Biochemist: The target is a stress-response A/B barrel domain-containing protein from Ustilaginomycotina: MTITHIVSFRYANSVSEAERNKYFDELLALKHTCLRDGKPYIRALVGGCANTSPEGAGKGFDHTFVVTFASADDVKHYLETDDVHMEFASRVKPLLADAFIYDFETVEA

The starting antibody Fv is: VH: EVQLVQSGAEVKKPGSSVKVSCKASGYTFTDYYMHWVRQAPGQGLEWIGEIYPPIGSTKYNQKFKDRATLTVDKSTSTAYMELSSLRSEDTAVYYCARTESTSATDGIGVWGQGTLVTVSS VL: DIQMTQSPSSVSASVGDRVTITCKASQSSIYWRAWYQQKPGKSPKLLIYKSGKLASGVPSRFSDSGSGTDFTLTISSLQPEDFATYFCQQIGLLTDTFGGGTKVEIK

Predicted structure:
């Protein structure tokens, strides 16, 4: 039922720290600005801007976000019809050297 | 009038390199993305990569990442695609193509005339 | 990279026929898509982008539908000028991918 959406970005070397931080903050803000039928629908959104993974296991990614949706229908709206998300994605796209995106149905222990 | 004019056809030997130029006019070169796409004879379209002129950032189809280099010269509004270690299967028409709008997501609206690159011994 | 499987590879049709062309992505994470028309000896021409927006000068008989990984181009009533090869494209955060193409031929 619940879907977890993981997004990691590695920015092009030419993108300044100030600009990277701007997009970090904007992505966090999507929790409140992304709407479905006039209401926020993202259950949780957390992010990290310091890759502390050992032995290079973090693969050089700069920012990672973990987004929680209540349903697959909300993910579909986010990816296909949410203009706020799509506009954000279009602005960050030219700044990326690499990205990792992985979605899964959440299973709790 | 928006135009992309490409350099002329080339015949190359296997193992060599080719550099195709694409001169842009009629618009602000640094506002739009430039793509490179090839089409082998009788085949479909194959995306090579894109370049964003203001910062020179590039993205490549993984198939070409080790052999293709996209560059721009902003002072002459010209884009370049260099492909190294040529093989016979690299014989194709190579297109430069600009995005429809300043958005990277609106598709590729303006295409050059194409440059035939023939690789033969 | 995302693979785009386009079908059919060719279709024979008459003027006035309804033609559908389907593309299927190998992954569910498609951000943007577009459709192109190419006539022999010519550069490709953008037809549709933004989930069904017609490019300038493209007639309303062309439409796009679908969601997730499956997308369809429809020509509602085929005209003589529509005999061409059609390509889908996915546009991702990092890479773009074209479908293999569909040749629409006169019957």
């Amino acid at each position: 039922m619940t879907i977890t959406h993981i997004v990691s970005f590695r920015y092009a070397n030419s993108v300044s720290e100030a600009e990277r931080n701007k997009y970090f903050d904007e992505l966090l803000a999507l929790k409140h600005t992304c709407l479905r039928d006039g209401k926020p629908y993202i259950r949780a959104l957390v992010g990290g801007c310091a890759n502390t993974s050992p032995e290079g296991a973090g693969k050089g990614f700069d920012h990672t976000f973990v987004v929680t949706f209540a349903s697959a229908d909300d993910v579909k709206h986010y990816l296909e019809t949410d203009d706020v998300h799509m506009e954000f994605a279009s602005r960050v796209k030219p700044l990326l050297a690499d990205a990792f995106i992985y979605d899964f149905e959440t299973v709790e222990a | 009038e928006v135009q992309l004019v490409q350099s002329g056809a080339e015949v190359k030997k296997p193992g060599s390199s080719v550099k195709v130029s694409c001169k842009a006019s009629g618009y602000t070169f640094t506002d739009y993305y430039m793509h490179w796409v090839r089409q082998a004879p009788g085949q479909g379209l194959e995306w090579i990569g894109e370049i964003y002129p203001p910062i020179g950032s590039t993205k490549y189809n993984q198939k070409f990442k080790d052999r293709a280099t996209l560059t721009v010269d902003k002072s002459t509004s010209t884009a370049y695609m260099e492909l190294s270690s040529l093989r016979s299967e690299d014989t194709a028409v190579y297109y430069c193509a600009r995005t429809e709008s300043t958005s990277a997501t609106d598709g590729i609206g303006v295409w050059g005339q194409g440059t035939l690159v023939t690789v033969s011994s | 990279d995302i693979q785009m499987t386009q079908s059919p590879s060719s279709v024979s049709a008459s003027v006035g026929d309804r033609v559908t062309i389907t593309c299927k992505a190998s992954q569910s994470s498609i951000y943007w898509r577009a459709w192109y028309q190419q006539k022999p000896g010519k550069s490709p021409k953008l037809l549709i982008y933004k989930s069904g927006k017609l490019a300038s000068g493209v007639p309303s008989r062309f439409s796009d539908s679908g969601s997730g990984t499956d997308f369809t181009l429809t020509i509602s009533s085929l005209q003589p000028e529509d005999f061409a090869t059609y390509f889908c494209q996915q546009i991702g955060l990092l890479t773009d991918t074209f479908g293999g193409g569909t040749k629409v031929e006169i019957k």

Structural biologist: All structures and outcomes here are computed predictions, untested by experiment.

Biochemist: Numbering the heavy (HC) and light (LC) chains each sequentially, what does lysine in place of LC Leu93 do to affinity?

Structural biologist: It sharply lowers predicted affinity. Leucine rests against target Lys93 and Leu96, where another positive charge is probably unwelcome. The variant cannot be placed reliably.

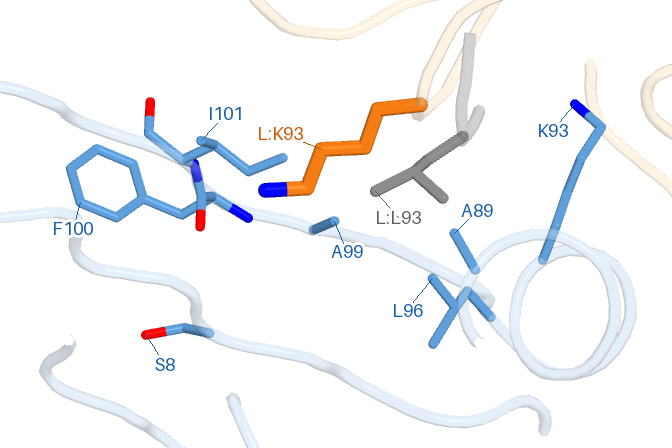
Lysine (orange) in place of LC Leu93 (gray), overlaid on the earlier pose, with target residues including Lys93 and Leu96 in blue. The close-ups each come from a single predicted structure, whose polar contacts are dashed; only those that persist from model to model count as bonds in the text.

Biochemist: Would aspartate in place of HC Tyr33 make the binder better?

Structural biologist: Probably, by a lot; this becomes the best design so far. Tyrosine lies against target Pro94, which aspartate only grazes. However, HC Glu50 gains a salt bridge to target Lys93, while HC Ile55 and Ala104 reach target Leu95 and Pro94, respectively. Removing tyrosine may let these neighbors settle closer.

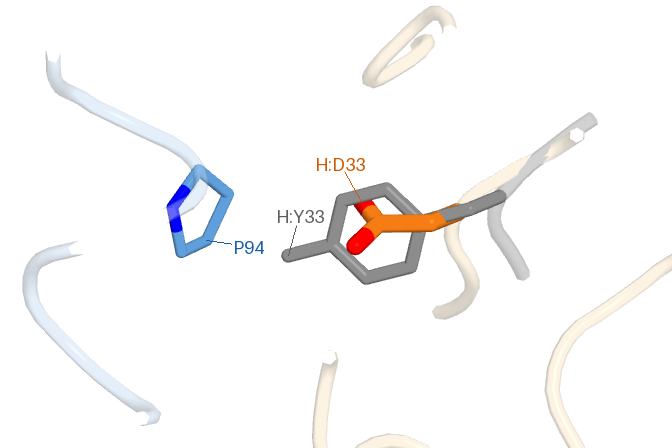
Aspartate in place of HC Tyr33, with target Pro94.

Biochemist: What do tryptophan in place of HC Thr105 and tyrosine in place of LC Leu94 do to binding?

Structural biologist: They greatly weaken predicted binding. Threonine meets target Ser90, and leucine meets target Asp98 and Ala99. The variant has no dependable pose; crowding is plausible, but neither mutation can be singled out.

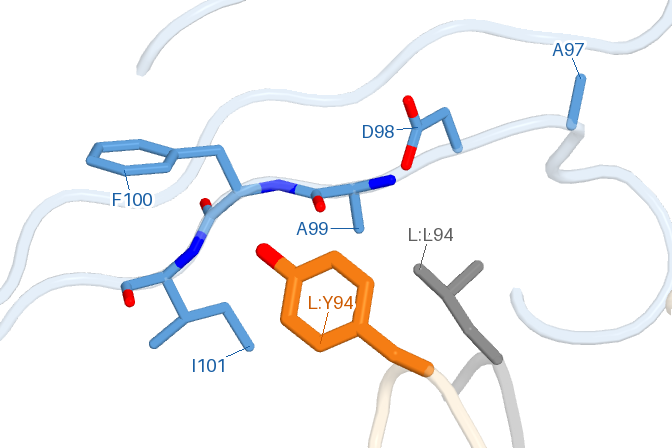
Tyrosine in place of LC Leu94, overlaid on the earlier pose, with target Asp98 and Ala99.

Biochemist: How does proline in place of LC Trp32 affect affinity?

Structural biologist: Predicted affinity falls steeply. Tryptophan covers target Ala89, whereas proline makes no lasting contact, and LC Leu93 slips off target Lys93. Proline offers less surface and may distort the loop.

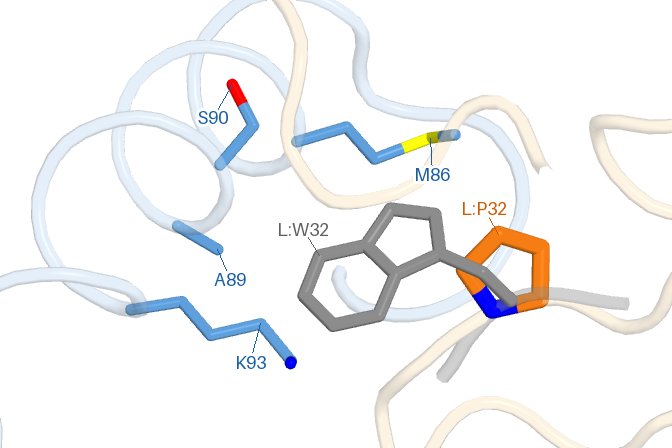
Proline in place of LC Trp32, with target Met86 and Ala89.

Biochemist: Would valine in place of HC Lys59 help?

Structural biologist: Probably not; it looks worse. Lysine hydrogen-bonds to the backbone of target Lys93 and Leu96. Valine's short side chain cannot donate such bonds and merely brushes that leucine.

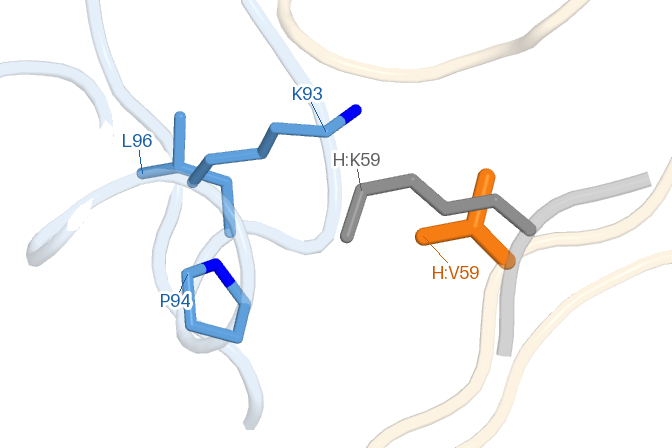
Valine in place of HC Lys59, with target Lys93 and Leu96.

Biochemist: What do histidine in place of LC Tyr31 and lysine in place of LC Ser51 do to binding?

Structural biologist: They strengthen predicted binding, and both carry forward. Histidine touches target Leu79 more lightly than tyrosine, while lysine hydrogen-bonds to the backbone of target Glu80, which serine hardly reaches. LC Trp32 also gains contact with target Ser90. Lysine's reach may help, but this step cannot divide the credit.

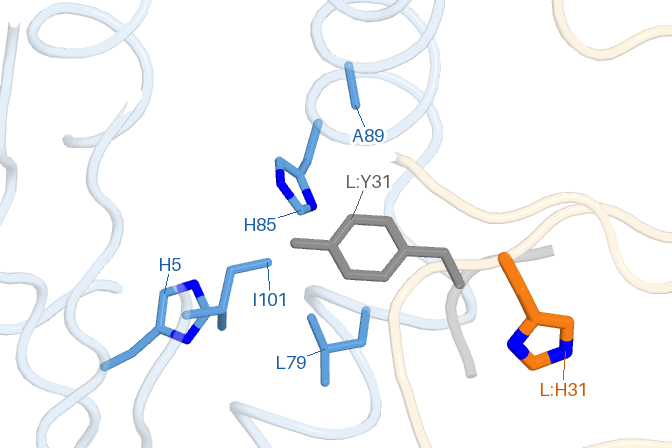
Histidine in place of LC Tyr31, with target Leu79 and His85.

Biochemist: What does serine in place of HC Glu50 do to affinity?

Structural biologist: Nothing meaningful; predicted affinity holds steady, and glutamate stays. Serine loses the salt bridge to target Lys93, but HC Lys59 and the LC Leu93 backbone gain contacts with that residue, perhaps compensating.

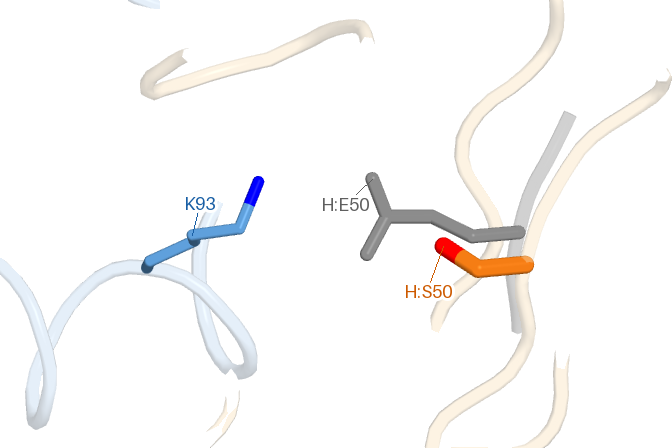
Serine in place of HC Glu50, with target Lys93.

Biochemist: Would asparagine in place of HC Ser57 and phenylalanine in place of HC Thr105 improve the binder?

Structural biologist: Probably not; it looks unchanged, so neither is kept. Asparagine retains serine's hydrogen bond to the target Pro94 backbone and also reaches target Ala12 and Leu96. Phenylalanine adds target Ala89 to threonine's partners, Ser90 and Lys93. Meanwhile, HC Lys59 releases target Leu96, possibly offsetting these gains.

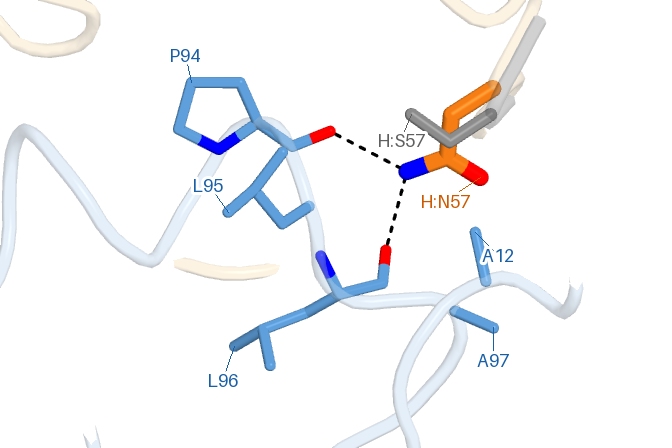
Asparagine in place of HC Ser57, with target Ala12, Pro94 and Leu96.

Biochemist: What does phenylalanine in place of HC Asp33 do to binding?

Structural biologist: Nothing notable in the prediction, so aspartate stays. The ring sits more fully against target Pro94, but HC Glu50 loses its salt bridge and HC Tyr52 leaves target Leu95. It looks like an even trade.

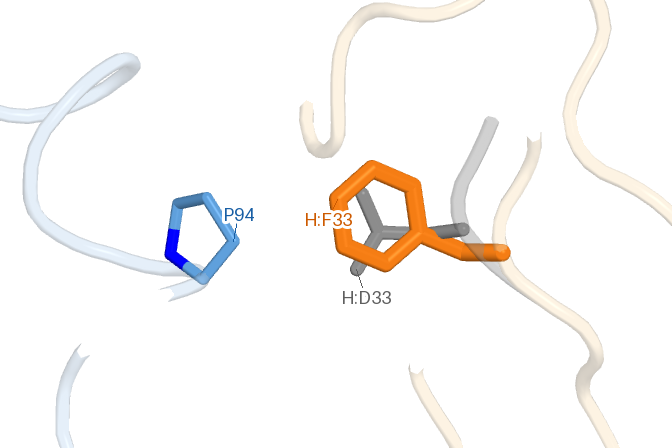
Phenylalanine in place of HC Asp33, with target Pro94.

Biochemist: How does glutamine in place of HC Thr105 affect affinity?

Structural biologist: Computed affinity drops greatly. Glutamine keeps the contact with target Ser90 but loses Lys93, and HC Ala104 leaves target Pro94. A long polar side chain may sit poorly against this helix.

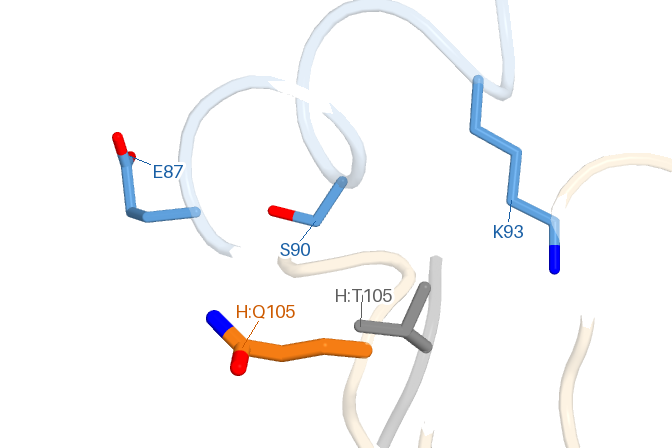
Glutamine in place of HC Thr105, with target Ser90 and Lys93.

Biochemist: Would leucine in place of HC Asp33 make the binder better?

Structural biologist: Probably, yes; it becomes the best design so far. Aspartate skims target Pro94, and leucine only skims that residue and target Lys93, so the contacts don't explain the gain.

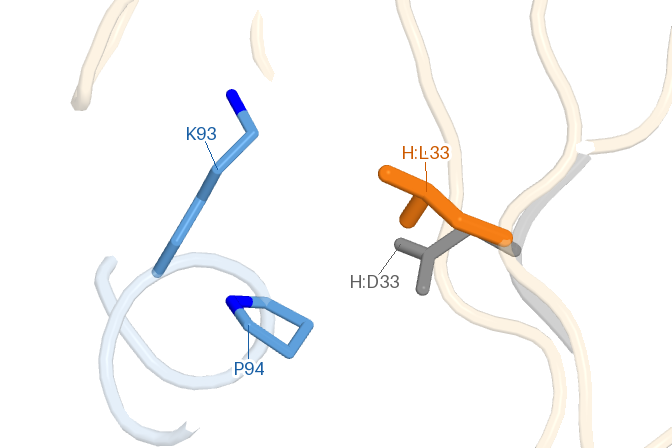
Leucine in place of HC Asp33, with target Lys93 and Pro94.

Biochemist: What does phenylalanine in place of LC Lys51 do to binding?

Structural biologist: It weakens modelled binding. Here lysine hydrogen-bonds to the target Glu80 backbone, forms a salt bridge with target Asp83 and leans on target Met86. Phenylalanine keeps only the last contact, suggesting this acidic patch prefers a positively charged donor.

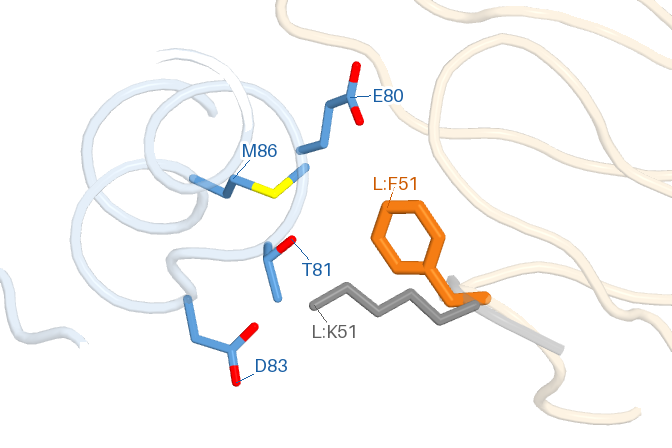
Phenylalanine in place of LC Lys51, with target Glu80, Asp83 and Met86.

Biochemist: What do isoleucine in place of HC Tyr52 and tryptophan in place of HC Ala104 do to affinity?

Structural biologist: They lower predicted affinity severely. Both still meet target Pro94, but isoleucine loses tyrosine's contact with target Leu95, and tryptophan loses alanine's with target Lys93. HC Ser57 also loses its hydrogen bond. Either mutation, or both, could be responsible.

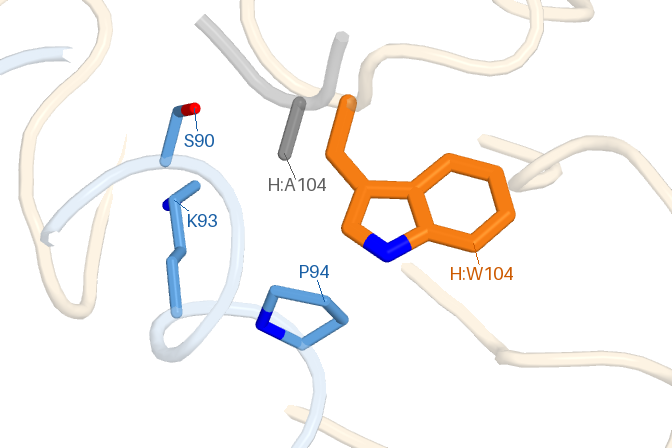
Tryptophan in place of HC Ala104, with target Lys93 and Pro94.

Biochemist: Would tyrosine in place of HC Ser103 and arginine in place of HC Ala104 help?

Structural biologist: Probably not; the pair looks much worse. Tyrosine, like serine, scarcely reaches the target. Arginine keeps alanine's contact with target Pro94 but loses Lys93. Bulk or charge repulsion may contribute, though this step isolates neither mutation.

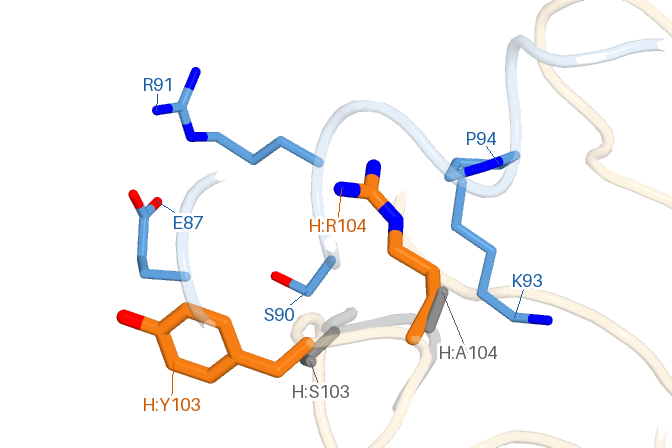
Tyrosine in place of HC Ser103 and arginine in place of HC Ala104, with target Ser90, Lys93 and Pro94.

Biochemist: What does isoleucine in place of LC Trp32 do to binding?

Structural biologist: It weakens predicted binding. Tryptophan spans target Met86, Ala89 and Ser90, while isoleucine just grazes the methionine. Hydrophobicity alone seems insufficient without the broad ring.

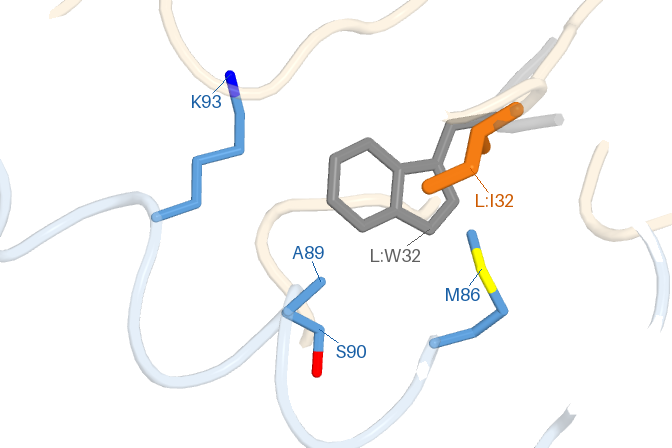
Isoleucine in place of LC Trp32, with target Met86, Ala89 and Ser90.

Biochemist: Which design ranks best overall?

Structural biologist: The one carrying HC Leu33, LC His31 and LC Lys51, predicted to be far better than the start: VH: EVQLVQSGAEVKKPGSSVKVSCKASGYTFTDYLMHWVRQAPGQGLEWIGEIYPPIGSTKYNQKFKDRATLTVDKSTSTAYMELSSLRSEDTAVYYCARTESTSATDGIGVWGQGTLVTVSS VL: DIQMTQSPSSVSASVGDRVTITCKASQSSIHWRAWYQQKPGKSPKLLIYKKGKLASGVPSRFSDSGSGTDFTLTISSLQPEDFATYFCQQIGLLTDTFGGGTKVEIK

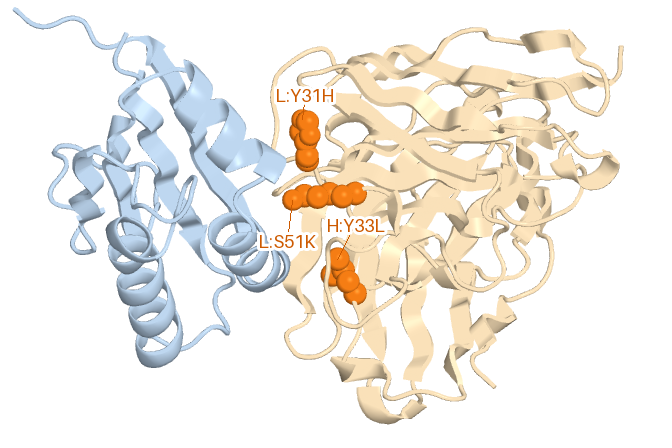
The final complex, with the target pale blue, the binder pale orange and side chains differing from the start as orange spheres.

Biochemist: What does this target want from a binder?

Structural biologist: The predictions favor close packing around target Lys93 through Leu96, supplied by LC Leu93 and HC Tyr52, Ala104 and Thr105, with HC Ser57 and Lys59 donating hydrogen bonds to the target backbone. They also favor LC Trp32's broad ring across target Met86 to Ser90, and LC Lys51's positive charge beside target Glu80 and Asp83. At HC position 33, leucine does best despite little contact.

They argue against lysine at LC position 93, glutamine at HC position 105, shrinking LC Trp32, or making HC Lys59 or LC Lys51 hydrophobic. Bulk at HC position 104 also looks risky, though that evidence comes only from paired mutations.